Researcher: The target is an archaeal SprT-like domain-containing protein, with this sequence: MKMTTKIDIENIKSKVIDLTKVDSIKILTKKIRAIAYYDWEKDLIVINEDIFKNVSEDCLTYIIVHEVIHKLTNTKGHGAKFLNKLLSIYSMDEITKYETEIYSAIQKSNLRTKLL

The starting design is a 71-residue minibinder: MELLKFFYEILKGLDSDSQKVFFVRFKLAFYRFIAENEDKFSEEELKYLEDLLDSFADVYFEVLDEQEKNQ

Predicted starting complex, target first:
């Protein structure tokens, strides 16, 4: 059975694999206070379910790539190793576009109240 | 503390769409600053800078929350 509300997660996984060259990706959506994070113990990308529902597939691809880069560079912060890897995949204009879409979704979903 | 208050006042002077664009560009400029100057900071200082950006984000969310309550 095809789920009509599904954002075609397999297409997104395929794009992330192509962009980052990782072998596989595990994704979970749930209510969290952050936009997303990488769970080092479970090797799992956790995405805020309200963000997941309110951004485009290309923006979701960006969010997942962002977390995969933390894994690939073994970084928790956003220093040179992280940023150089991100810029090898996305231009600054693309990053700005997707980040703006993320914060638009935060505003529309009233996440700001729940994040405090 | 003075810097966070100044950031708050800047945001309060902007409409909602402008606040969003300003914060996104500020965040990305802040990451670029960290990346370009990483060799000039200790690991503890880099952690402090990441925490400082989180504090700016908290200010942004506070402004959004105040505007929602005033609606």
């Amino acid at each position: 059975m095809k789920m009509t509300t599904k954002i075609d997660i397999e297409n997104i996984k395929s794009k992330v694999i192509d962009l980052t060259k990782v072998d596989s990706i595990k994704i979970l959506t749930k209510k969290i206070r952050a936009i997303a994070y990488y769970d080092w113990e479970k090797d799992l990308i956790v995405i805020n379910e309200d963000i997941f529902k309110n951004v485009s597939e290309d923006c979701l691809t960006y969010i997942i790539v962002h977390e995969v880069i933390h894994k690939l560079t073994n970084t928790k912060g956003h220093g040179a190793k992280f940023l150089n890897k991100l810029l090898s995949i996305y231009s600054m204009d693309e990053i700005t576009k997707y980040e703006t879409e993320i914060y638009s979704a935060i505003q529309k979903s009233n996440l700001r109240t729940k994040l405090l | 503390m003075e810097l966070l208050k100044f950031f708050y006042e800047i945001l309060k002077g902007l409409d909602s769409d402008s606040q969003k664009v300003f914060f996104v560009r500020f965040k990305l400029a802040f990451y670029r600053f960290i990346a370009e100057n990483e060799d000039k900071f200790s690991e503890e200082e880099l952690k402090y800078l990441e925490d400082l950006l989180d504090s700016f984000a908290d200010v942004y969310f506070e402004v959004l929350d105040e505007q929602e309550k005033n609606q």

Where do they meet?

Modeller: Binder helix 2 lies along a mostly helical face of the target, running from Q107 and Y103 past E99, I95 and M92 to the loop carrying H78. Binder helix 3 also reaches Y103, along with I106 and R112. Every structure and binding effect here is a prediction, with no measurement behind it. Each mutant is compared with the template, meaning the best design so far.

Researcher: What does Y31S/A35H do? On binder helix 2, Y31 rests against target H78 and hydrogen bonds to it, while A35 touches target A80 and L83.

Modeller: This mutant is far less likely to bind, by the model, which cannot place it reliably. Serine may be too short to reach H78, and histidine may crowd a spot that suits alanine, but the two effects cannot be separated.

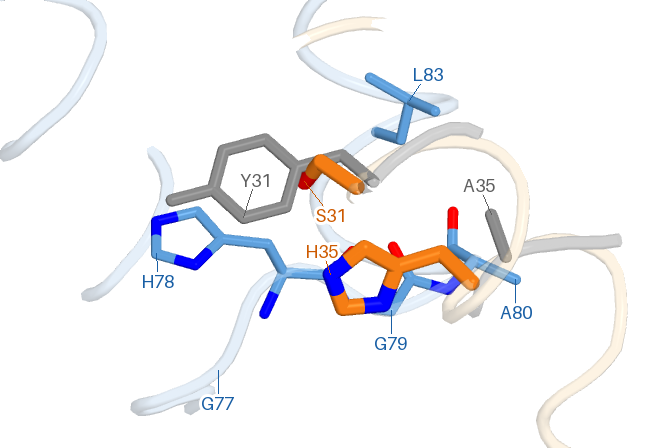
Y31S/A35H overlaid on the earlier pose near target H78, A80 and L83, with old side chains gray, new ones orange and target residues blue. Each close-up shows one of several predicted models, with close polar atoms joined by dashes; the text counts only contacts that most of the models share.

Researcher: And K27Y? Binder K27 forms a salt bridge with target E99 and a hydrogen bond with target Y103.

Modeller: It is predicted to be strongly deleterious, and no dependable complex emerges. Tyrosine has no positive charge to offer E99, which probably leaves that carboxylate without a partner beside a bulky ring.

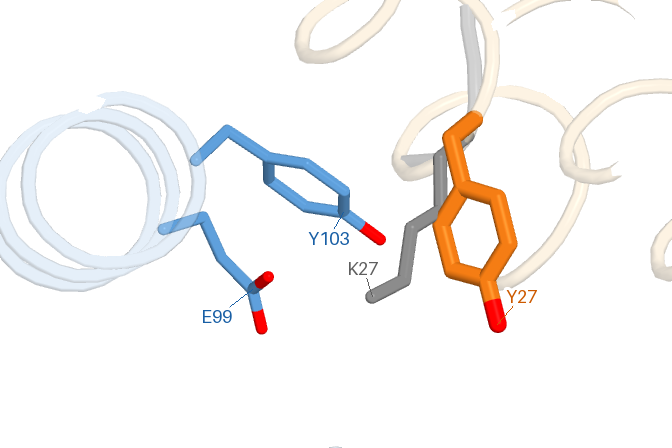
K27Y overlaid on the earlier pose beside target E99 and Y103.

Researcher: On binder helix 3, Y60 leans against target Y103. What about Y60F?

Modeller: That mutant is predicted to bind more tightly and becomes the template. F60 keeps the contact with Y103, so the hydroxyl seems dispensable, and removing it may spare the cost of partly burying a polar group. Other contacts shift too: binder K20 gains a hydrogen bond to target Q107, while binder K27 trades its bond to Y103 for contact with target L115.

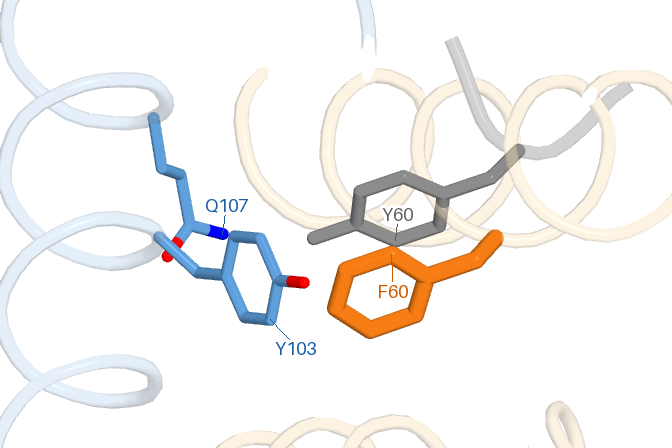
Y60F with target Y103 and Q107.

Researcher: How does F23M/F60H fare? Binder F23 touches target Y103 and L115, and F60 also meets Y103.

Modeller: It is inferior by the score. M23 retains Y103 but loses L115, while H60 stays against Y103 and adds a hydrogen bond to it. That bond evidently does not make up for replacing two hydrophobic rings, though either swap could be responsible.

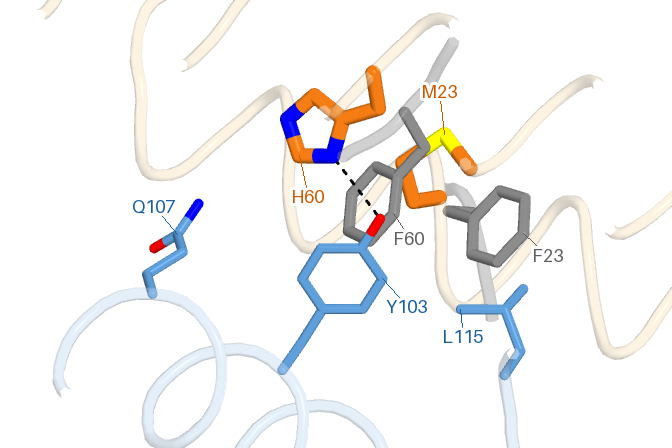
F23M/F60H near target Y103, Q107 and L115.

Researcher: Binder D65, on helix 3, only grazes target N110. What happens with D65F?

Modeller: The swap is predicted to be neutral, so the template stays. F65 spreads over target I106, N110, L111 and R112, yet the added contact brings no clear gain, perhaps because this edge is partly polar and open to water.

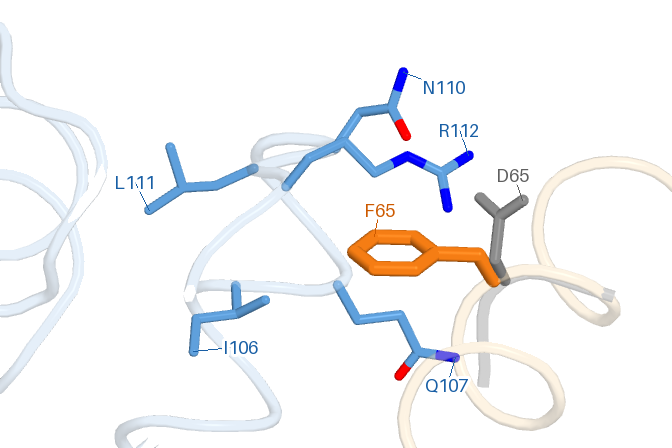
D65F beside target I106, N110, L111 and R112.

Researcher: What of E38I? Binder E38, on helix 2, hydrogen bonds to the backbone of target A80.

Modeller: The model makes it much less likely to bind. I38 has no lasting contact with the target. A carboxylate can accept a hydrogen bond from a backbone amide and isoleucine cannot, so this end of the helix probably loses an anchor.

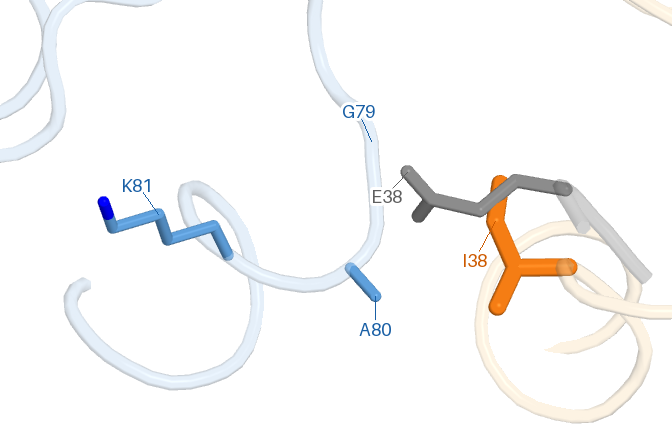
E38I near target G79, A80 and K81.

Researcher: F6, on binder helix 1, makes no consistent contact with the target. What does F6A change?

Modeller: Predicted binding is about the same, and the swap is not kept. A6 is also away from the target, which would explain the indifference. That says little about whether the ring helps stabilize the binder's own fold.

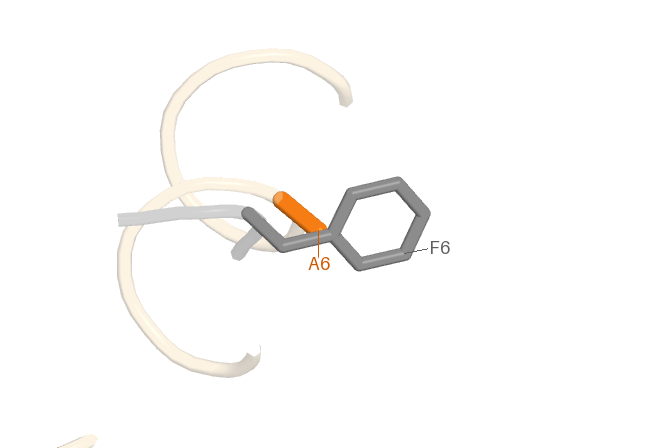
F6A, with no target residue close enough to draw.

Researcher: Consider V24A/E68R. Binder V24 touches target T96, E99 and Y103, and E68, on helix 3, lies against target Q107.

Modeller: The pair is predicted to be beneficial, and both swaps enter the template. A24 touches only T96, while R68 keeps Q107 and reaches target N110 with a hydrogen bond. Alanine may let helix 2 settle more comfortably, and arginine offers a long hydrogen bond donor at the rim. Neither can be credited alone.

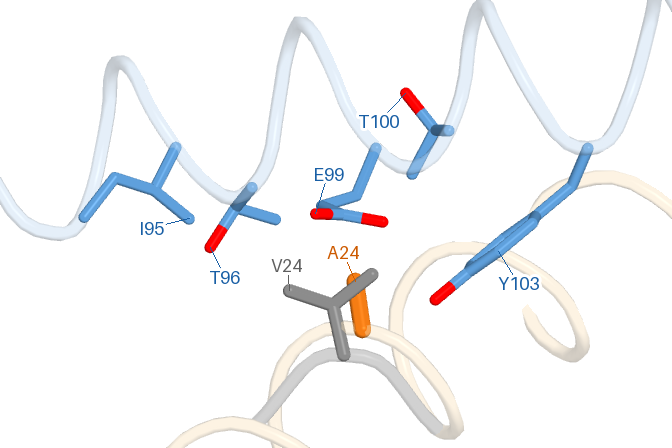
V24A facing target T96, E99 and Y103.

Researcher: And E9N? Binder E9, on helix 1, has no regular partner on the target.

Modeller: The score is essentially unchanged, as is the template. N9 finds no partner either, so the lost charge is probably too remote to matter.

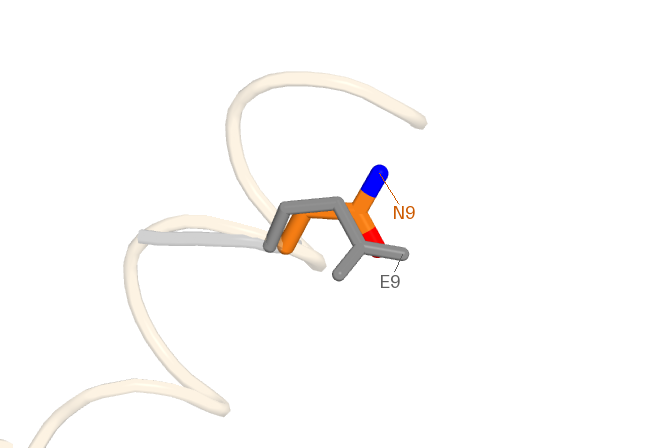
E9N, with no target residue near enough to show.

Researcher: What about Y31R? In the template, binder Y31 hydrogen bonds to target H78 and touches both H78 and L83.

Modeller: This mutant is more likely to bind, by the model, and takes over as the template. R31 preserves the contact and the bond with H78 and adds a hydrogen bond to the backbone of target L116. Its long, flexible side chain can apparently serve both partners, outweighing the loss of L83 contacts and of the bonds from binder E50 to H78.

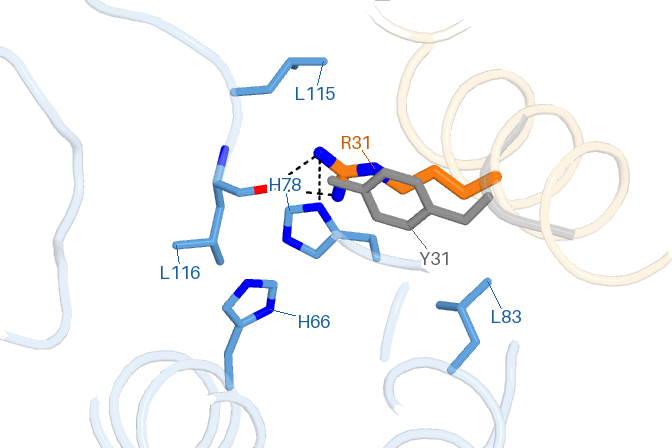
Y31R among target H78, L83, L115 and L116.

Researcher: How about K20Y/F23W? Binder K20 lies across target T100, Y103 and S104 and hydrogen bonds to Q107, while F23 touches target Y103 and L115.

Modeller: Much weaker binding is predicted. Y20 touches the same residues but loses the bond to Q107, and W23 keeps its neighbours and adds a hydrogen bond to Y103. The contacts alone do not explain so large a drop, though two bigger rings may crowd Y103.

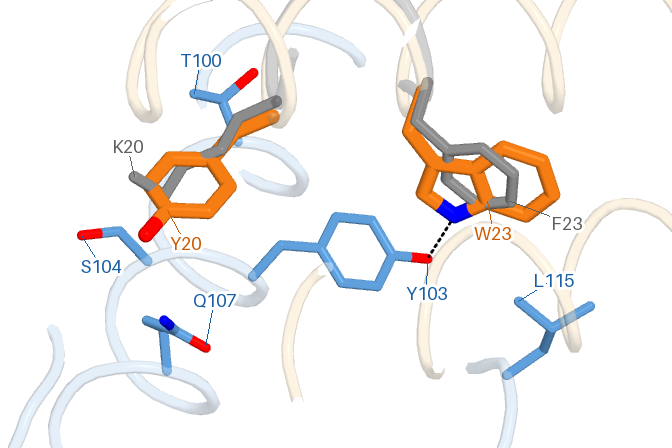
K20Y/F23W around target T100, Y103, S104, Q107 and L115.

Researcher: Binder L28, on helix 2, sits against target M92 and I95. What does L28E do?

Modeller: It is far inferior by the score, and the model finds no convincing way to seat the binder. The likely cause is that glutamate would have to shed water against a hydrophobic patch that offers its charge nothing in return.

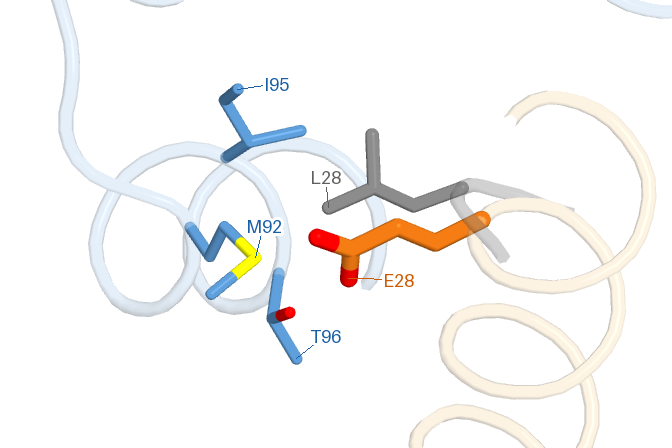
L28E overlaid on the earlier pose by target M92, I95 and T96.

Researcher: What about R25K/D65F? Binder R25 touches target T96, and in this template D65 forms a salt bridge with target R112.

Modeller: Together they are predicted to be neutral, and neither is carried forward. K25 still touches T96, as one might expect of a similar side chain. F65 gives up the salt bridge for contact with target I106, N110 and R112. With the earlier D65F result, this suggests that position 65 tolerates quite different chemistries.

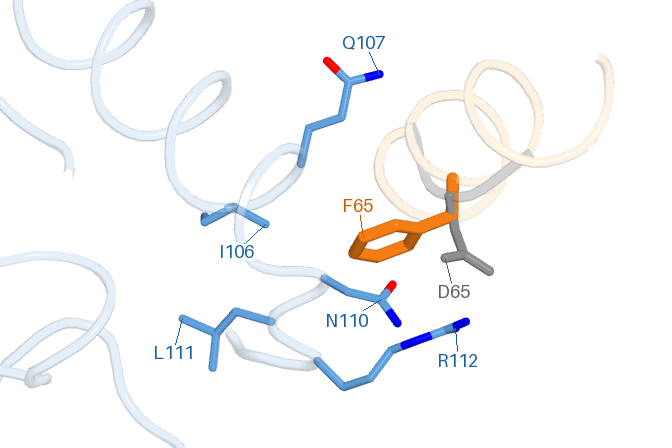
D65F near target I106, N110 and R112.

Researcher: Binder A24 touches only target T96. What happens with A24L?

Modeller: The mutant is predicted to bind far more weakly. L24 reaches target E99 as well as T96, but binder R31 loses its hydrogen bond to H78, and binder R32 and F61 lose target M92 and K114. Those distant losses suggest that the extra bulk nudges the binder out of position.

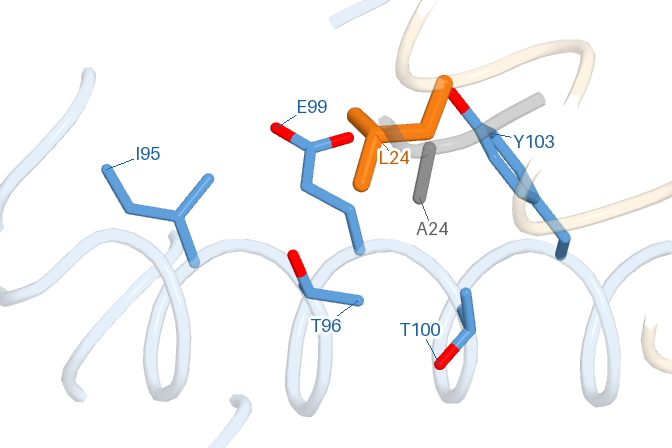
A24L opposite target T96, E99 and Y103.

Researcher: And L53W/F60M? On binder helix 3, L53 contacts target L115 and F60 contacts target Y103.

Modeller: This combination is predicted to be deleterious. W53 only brushes L115, M60 has no persistent target contact, and binder K27 and A57 also lose L115. A new salt bridge from binder E62 to target R112 does not compensate. Looser hydrophobic packing is a plausible cause, with the share of each swap unknown.

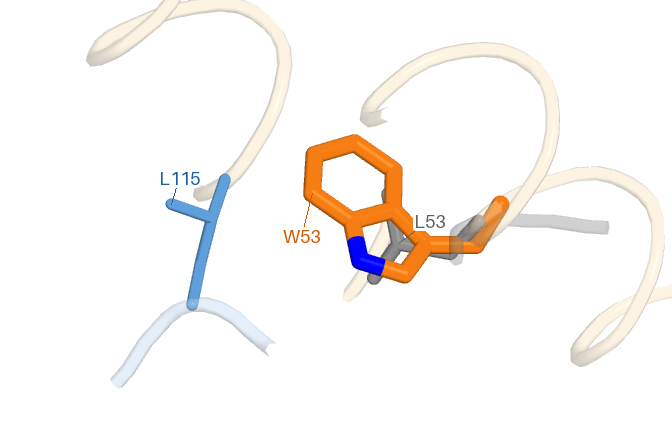
L53W next to target L115.

Researcher: What does F61L/R68A give? Binder F61 touches target I106, T113, K114 and L115, while R68 meets target Q107 and hydrogen bonds to N110.

Modeller: It is about as likely to bind as the template, by the model, so the template stands. L61 keeps only L115, and A68 hardly reaches Q107. New hydrogen bonds from binder K20 to target S104 and from binder K27 to the L116 backbone may offset the losses, or these outer contacts may simply contribute little.

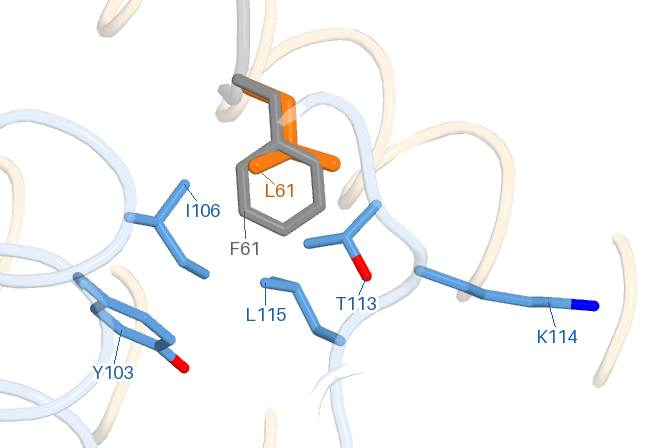
F61L with target I106, T113, K114 and L115.

Researcher: What about K20Y alone? Binder K20 has its hydrogen bond to target Q107 and its contacts with T100, Y103 and S104.

Modeller: The score ranks it as inferior. Y20 keeps those three contacts but loses Q107, suggesting that lysine's flexible stem and polar tip suit this surface better than a rigid ring. The drop is smaller than with K20Y/F23W, so F23W probably adds a penalty in that pair.

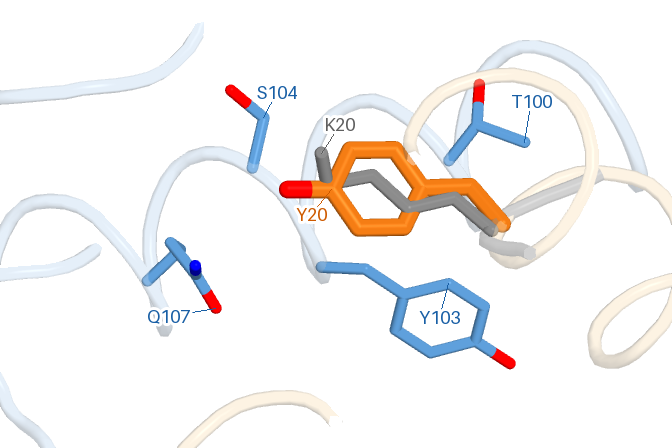
K20Y beside target T100, Y103, S104 and Q107.

Researcher: And A24F, where binder A24 touches just target T96?

Modeller: It is predicted to be highly deleterious. F24 reaches target M92, I95, T96, E99 and Y103, while binder R32 loses M92. As with leucine, touching more of the target does not help, probably because a large side chain wedges the helices apart.

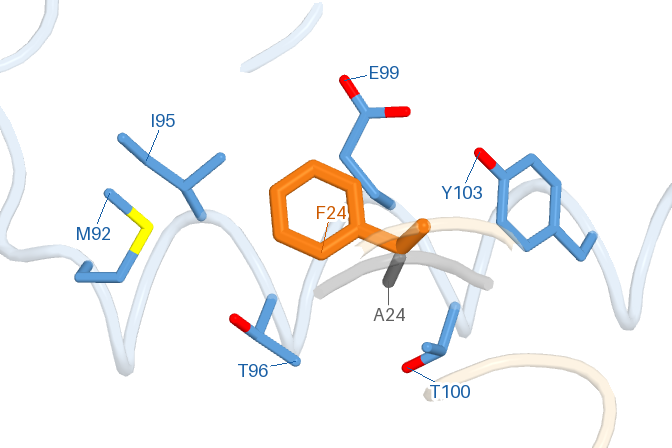
A24F against target M92, I95, T96, E99 and Y103.

Researcher: Which design comes out best overall?

Modeller: The one carrying V24A/Y31R/Y60F/E68R. It is predicted to bind far more tightly than the starting design, with a confidently modelled interface. Its sequence is: MELLKFFYEILKGLDSDSQKVFFARFKLAFRRFIAENEDKFSEEELKYLEDLLDSFADVFFEVLDEQRKNQ

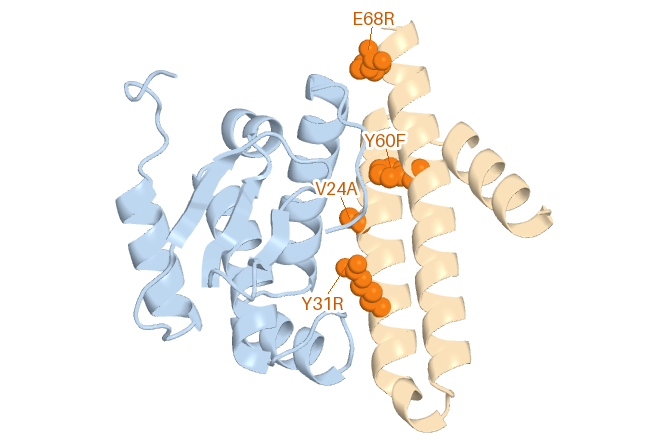
The whole final complex, with the target pale blue, the binder pale orange and the side chains that differ from the start as orange spheres.

Researcher: So what does this target want from a binder?

Modeller: The predictions favor hydrophobic packing held in place by well-positioned polar groups, mostly on binder helix 2. They favor leucine at 28 against target M92 and I95, a small residue at 24 opposite T96, and phenylalanine at 60 against Y103. Phenylalanine at 23 and leucine at 53, both on target L115, and alanine at 35 look worth keeping, though they change only in pairs.

For polar contacts, they favor binder K27 paired with target E99, K20 bonded to Q107, R31 linking H78 with the L116 backbone, and E38 on the A80 backbone. Binder positions 6, 9, 25, 61, 65 and 68 seem more forgiving. The predictions argue against bulk at 24, a negative charge at 28, tyrosine at 20 or 27, and a hydrophobic replacement at 38. Throughout, they reward a side chain that fits its neighbours over one that merely touches more of them.